# Mutating a nanobody against an anti-sigma factor antagonist

The target was an anti-sigma factor antagonist from Pseudonocardiaceae.

Target sequence: MVAAPDFLDPPGDLLRIRRELADGAVVLRVAGDVDLSTAGKLSEQLRGARDFVVPPAPVIADLDEVEFLGSAGLMALVQENEACRQRGLTLRIVSSSRLVVRAISVAGLAEVLPVLPTVQAALTMT

Starting nanobody, numbered sequentially rather than by an antibody scheme: DVQLQASGGGSVQAGGSLRLSCVASQNVDIFALLGWYRQVPGSQRERVALIYLGEIEYAGSVEGRFTISRDNAKNSIYLQMNNLKPEDSAVYYCRAAGDFSYWGQGTQVTVSS

Backbone model:
């Protein structure tokens, strides 16, 4: 008898964040779900990146592989964006995903959290 | 706590159709995301079809053949699968996400040539 499908699919998608260094910037490659249960992990990683960079190098949150961006995730981004601003640092958000852009736009945050299409664009801004 | 119960899987020959159903324990229109995903053993789970913030998206491999829909009165999400191919064989999972993410138990779809 074939086992029930829950033996083949682990519980839920975990938020996975890979950290890269590029030209003094920290690039966080974020994959999976950002919801109430995972937003704390995103906040911790953004804070760590913020504490590492030296102006004018930015923190870059690459959300291209985010599969769900809920209100808790949006708040984490808004809060860390403000934390960066208060410290003379820059947070840049990258996504070509309609899902991420739509989540930010529907929440009315497009002016606060402008989205760049690629990490290369985010690295070359002045 | 939200519970999702997926059903409607089975075995069909290539070219056939199946309709998957997922019944939620509460109203589905409170969720920002409703969707269907599938997984073949040894592979990562892939997105098949979503209703997200009022827009519908499909994986390129199923577009034109699958249709996601919902019926709020029945707290249900559906996946109509037409023109099935052997590569569509997988365990299919439904999902509802908002503050938290909830997953149904999978339902097996097997497409034979």

All structures and binding outcomes here were computed, not measured.

## 1. L50->G and D99->R

Together, L50->G in the binder's CDR2 and D99->R in its CDR3 were predicted to destabilize the complex. The starting design remained the incumbent, the best design so far.

L50 had only grazed target L99, and glycine made no lasting contact. R99 kept the aspartate's packing and backbone hydrogen bond with target L36. However, the pose shifted: binder S101 gained a hydrogen bond to target D33, while framework R45 came near the similarly charged target R16. That repulsion may have contributed, but neither mutation could be blamed alone.

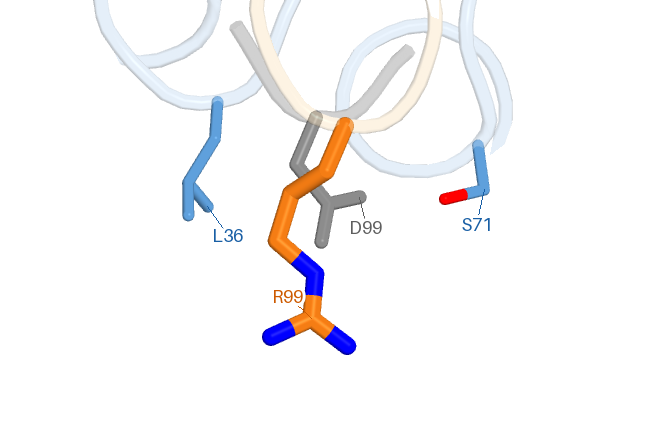
D99->R beside target L36 and S71, with the old side chain in gray, the new one in orange and target residues in blue. Throughout, dashed lines are the polar contacts of just the one model drawn; the text follows the consensus of the predictions, so the two can differ.

## 2. E55->F

E55->F in CDR2 left the binder's predicted hold on the target about as it was, and the incumbent stayed. Glutamate had formed salt bridges with target R98 and R102 and rested against R102. Phenylalanine kept only the packing. Aromatic rings can lie favorably against arginine, which may have offset the lost salt bridges.

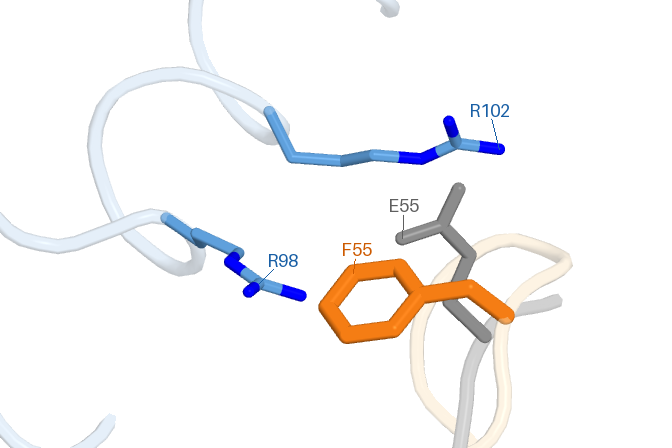
E55->F with target R98 and R102.

## 3. D99->W and S101->N

In silico, the affinity of the variant with D99->W and S101->N declined sharply relative to the incumbent. Binder D99 had engaged target L36, while S101 had brushed target D33 and D35. The variant could not be placed reliably on the target, so there were no new contacts to show which CDR3 mutation was responsible.

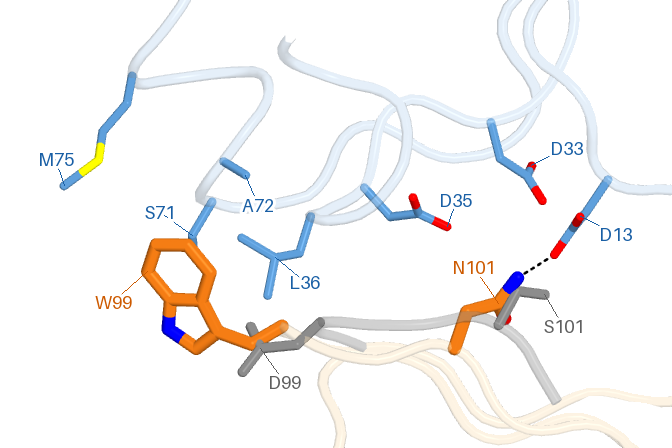
D99->W and S101->N with target D13, D33, D35, L36, S71, A72 and M75.

## 4. L33->G and S101->P

In terms of predicted binding, L33->G with S101->P was a large step backward. L33 in CDR1 had packed against target F68, and binder S101 had lain at the edge of target D33 and D35. No dependable pose emerged. Glycine removed a hydrophobic side chain and proline restricted the CDR3 backbone, so either could have caused the loss.

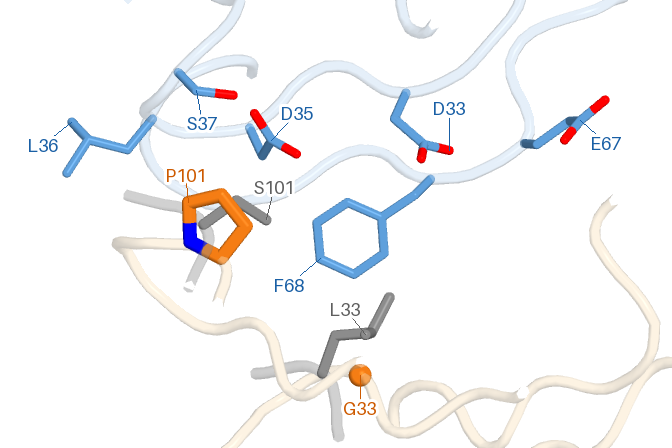
S101->P and L33->G with target D33, D35, L36, S37, E67 and F68.

## 5. E55->P and A97->Y

The variant with E55->P and A97->Y was predicted to bind far worse, and its position on the target was uncertain. In the incumbent, the small methyl group of A97 in CDR3 sat against target F68, where a tyrosine may not have fitted. Proline also removed the binder charge that had paired with target R98 and R102, and may have distorted CDR2.

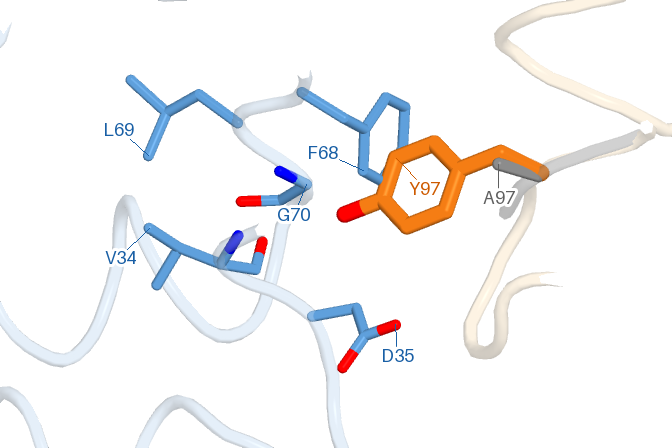
A97->Y, laid onto the earlier design's pose, with target V34, D35, F68, L69 and G70.

## 6. E55->D and A97->F

E55->D and A97->F, when placed in the incumbent, shifted computed binding very unfavorably and left no trustworthy pose. Aspartate preserved the negative charge that had faced target R98 and R102, albeit on a shorter side chain. Suspicion therefore fell more on the ring replacing alanine next to target F68, although that mutation was not tested alone.

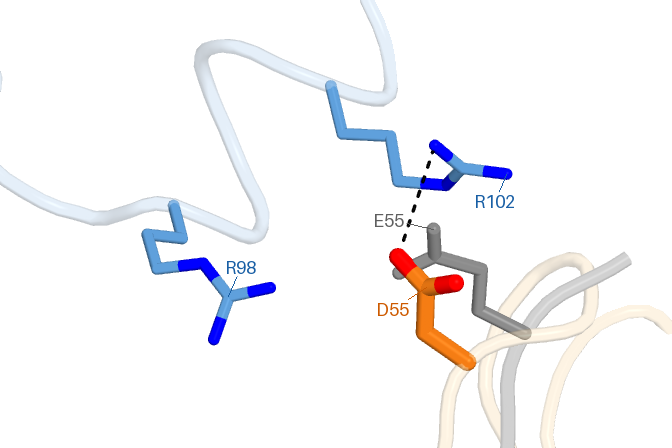
E55->D with target R98 and R102.

## 7. E55->Q and D99->F

E55->Q combined with D99->F destabilized the modelled complex. Q55 still lay against target R102 but, being neutral, lost the salt bridges to it and to target R98. F99 retained the backbone hydrogen bond with target L36 yet no longer packed against it. A more hydrophobic side chain had thus not produced a better contact with a nearby leucine. Either loss could have mattered.

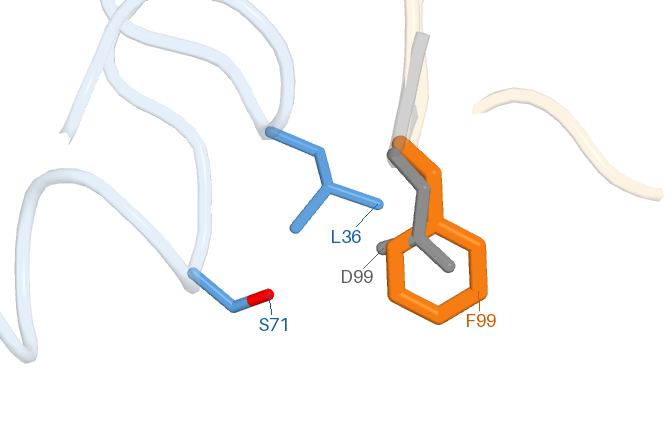
D99->F with target L36 and S71.

## 8. E55->W and A97->V

E55->W with A97->V left the binder's predicted hold much looser. The former contacts, E55 with target R98 and R102 and A97 with target F68, could not be followed because the pose was unresolved. Since binder position 55 had tolerated phenylalanine, even valine may have been too bulky at position 97, though the larger tryptophan could not be cleared.

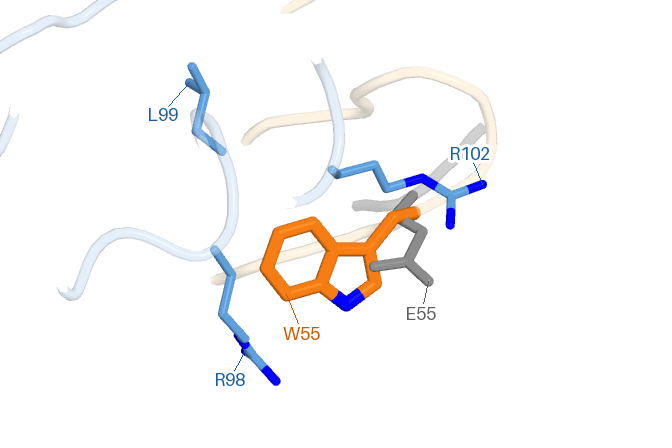
E55->W with target R98, L99 and R102.

## 9. Y52->W

The computed affinity of the Y52->W variant fell far below that of the incumbent. Y52 in CDR2 had packed against target F68 and L99 and hydrogen-bonded to the backbone of target L69. With tryptophan, no convincing arrangement was found. Its larger ring system lacked the tyrosine hydroxyl and plausibly crowded this site.

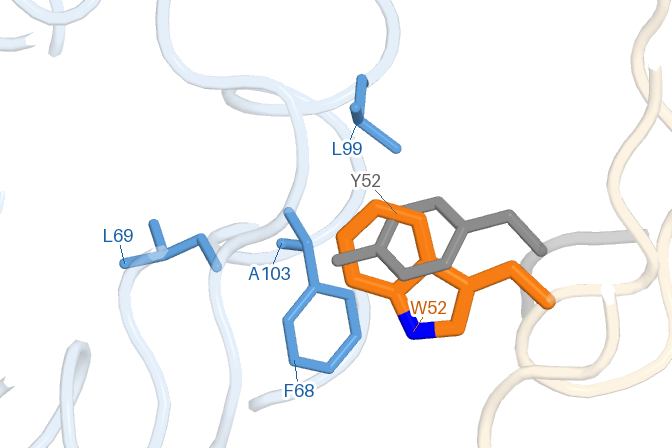
Y52->W with target F68, L69, L99 and A103.

## 10. G54->R and E55->R

For predicted binding, G54->R with E55->R was a step backward, so the starting design was still the incumbent. Binder position 54 made no steady contact before or after. R55 still packed against target R102 but now brought a like charge close to it, and repulsion was a reasonable explanation. Elsewhere, binder L53 lost contact with target A103, and binder S101 gained a hydrogen bond to target D33.

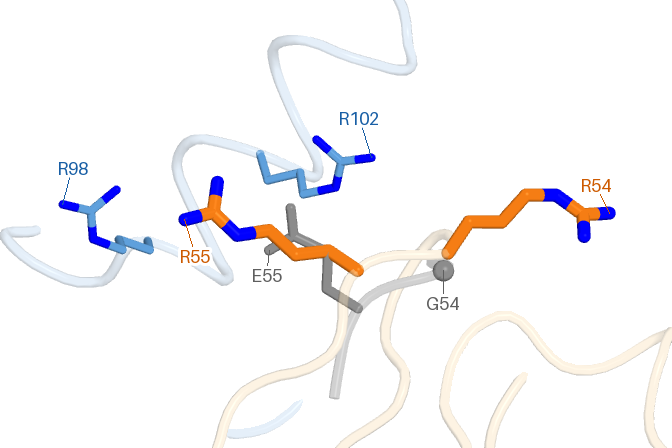
E55->R and G54->R with target R98 and R102.

## 11. Y52->D

The Y52->D variant was predicted to bind the target better and became the incumbent.

Aspartate gave up the tyrosine's contacts with target F68, L69 and L99, and instead packed against target R102 and formed a salt bridge with it. Binder E55 lost its salt bridges to target R98 and R102, while binder S101 gained a hydrogen bond to target D33. Set beside the tryptophan result, this suggested that position 52 suited a smaller, polar side chain able to engage the arginine.

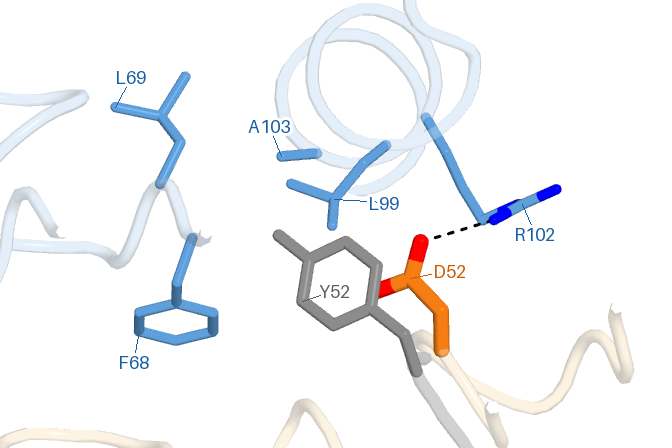
Y52->D with target F68, L69, L99, R102 and A103.

## 12. D99->K

Placed in the new incumbent, D99->K shifted predicted binding very unfavorably, and no reliable pose remained. Here the mutation at position 99 stood alone. The old contacts, packing and a backbone hydrogen bond with target L36, did not explain so large a loss, since arginine had kept both in design 1. Aspartate may have helped to shape CDR3.

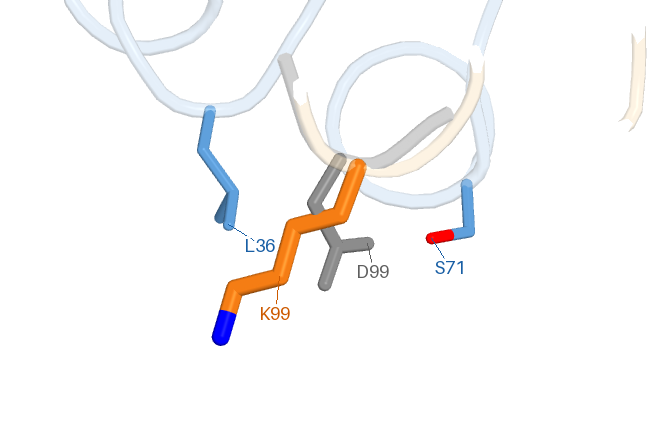
D99->K, laid onto the earlier design's pose, with target L36 and S71.

## 13. A32->I and E55->Y

A32->I and E55->Y together stabilized the predicted complex, and both were carried forward with D52.

I32 in CDR1 met target F68 as alanine had, but offered more hydrophobic surface. Binder E55 had already lost its salt bridges, so tyrosine could lie against target R102 without sacrificing one. New packing appeared between binder L33 and target L99 and between binder S101 and target D33, and binder E57 gained a salt bridge to target R98. Binder D52 and Y93 stopped packing against target R102 and L8, respectively. Fuller packing may have explained the gain, but the two mutations could not be separated.

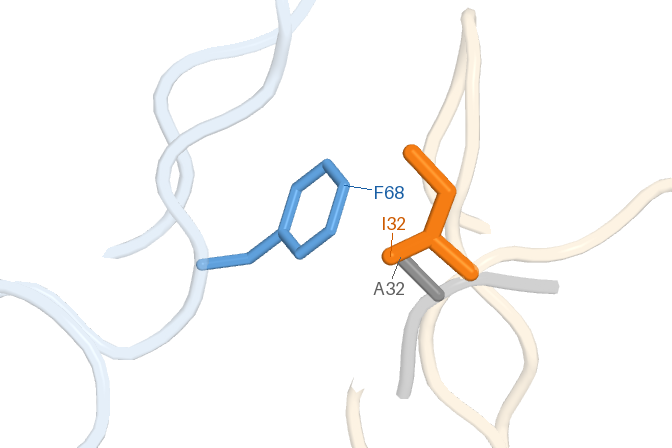
A32->I with target F68.

## 14. L53->Y and A97->Y

L53->Y with A97->Y left the modelled hold far looser than the incumbent's, without a credible pose. L53 in CDR2 had rested on target R102 and V106, and binder A97 on target F68. Every design that enlarged A97 had fared far worse, whatever the accompanying mutation. This pointed to limited room there and left the effect of Y53 unknown.

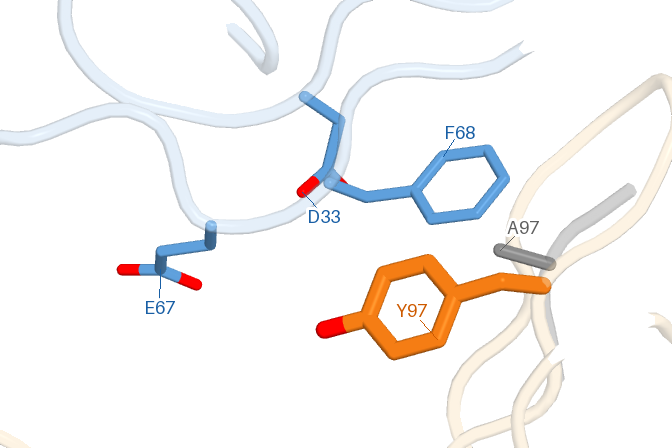
A97->Y with target D33, E67 and F68.

## 15. E57->D

In silico, the affinity of the E57->D variant was on par with the incumbent, which kept E57. Both acids formed salt bridges from CDR2 to target R98 and R102. The shorter side chain apparently still reached these long, flexible partners.

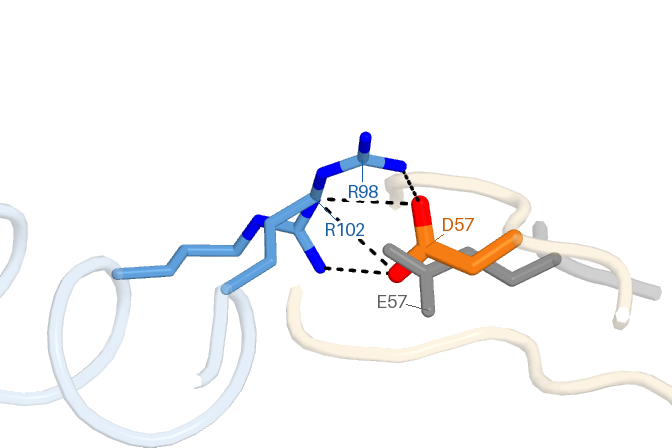
E57->D with target R98 and R102.

## 16. V28->L and D52->H

In terms of predicted binding, V28->L with D52->H was an improvement, and both mutations entered the incumbent.

Position 28 in CDR1 had no stable target contact as either residue. H52 exchanged the salt bridge with target R102 for a hydrogen bond and packed against both R102 and target L99, while binder L33 lost its contact with that leucine. Histidine may have combined the polarity of aspartate with some of the packing of tyrosine, although an indirect contribution from L28 could not be excluded.

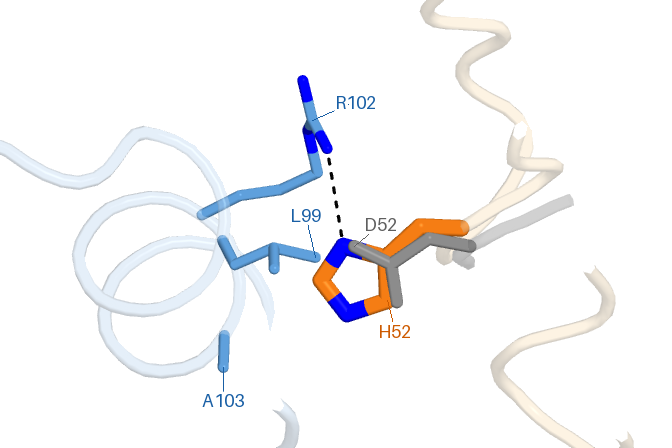
D52->H with target L99, R102 and A103.

## What the predictions favored

The best design overall was design 16: DVQLQASGGGSVQAGGSLRLSCVASQNLDIFILLGWYRQVPGSQRERVALIHLGYIEYAGSVEGRFTISRDNAKNSIYLQMNNLKPEDSAVYYCRAAGDFSYWGQGTQVTVSS

It differed from the start by V28->L, A32->I, Y52->H and E55->Y, and was predicted to bind far better, through a confidently modelled interface.

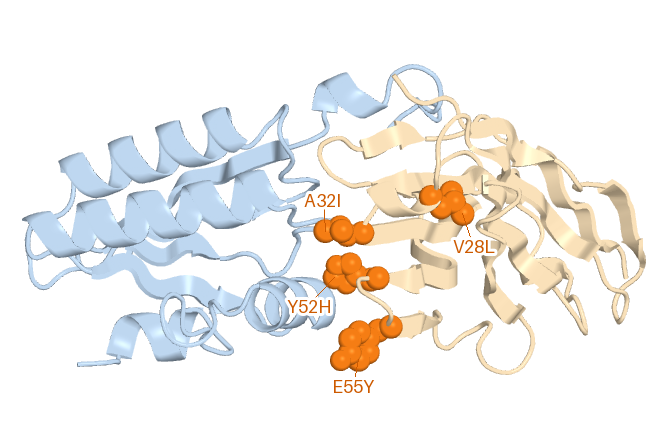
The whole final complex, with the target in pale blue, the binder in pale orange and the side chains that differ from the start as orange spheres.

Around target F68, the predictions favored nonpolar binder side chains: I32 and L33 in CDR1, and the small A97 in CDR3. Against the helical patch from target R98 to V106, they favored a CDR2 with a compact polar residue at 52, hydrophobic L50 and L53, and an acid of either length at 57. Position 55 accepted phenylalanine or tyrosine against target R102 and did not need a charge.

Along the target loop from D33 to S37, the favored design kept its original CDR3. Binder R95 paired with target D33, D99 bonded to the backbone of target L36, F100 covered target L36 and S37, and S101 hydrogen-bonded to target D33 and D35. The framework added a salt bridge from R47 to target E67, with V91 and Y93 against target F7 and W103 against target P10. These framework residues, R95 and F100 were never varied.

The predictions argued most directly against tryptophan at binder position 52 and lysine at 99. From paired mutations, they also discouraged enlarging A97, replacing D99 with other residues, placing arginine opposite target R102, and introducing glycine or proline at contact positions in the binding loops.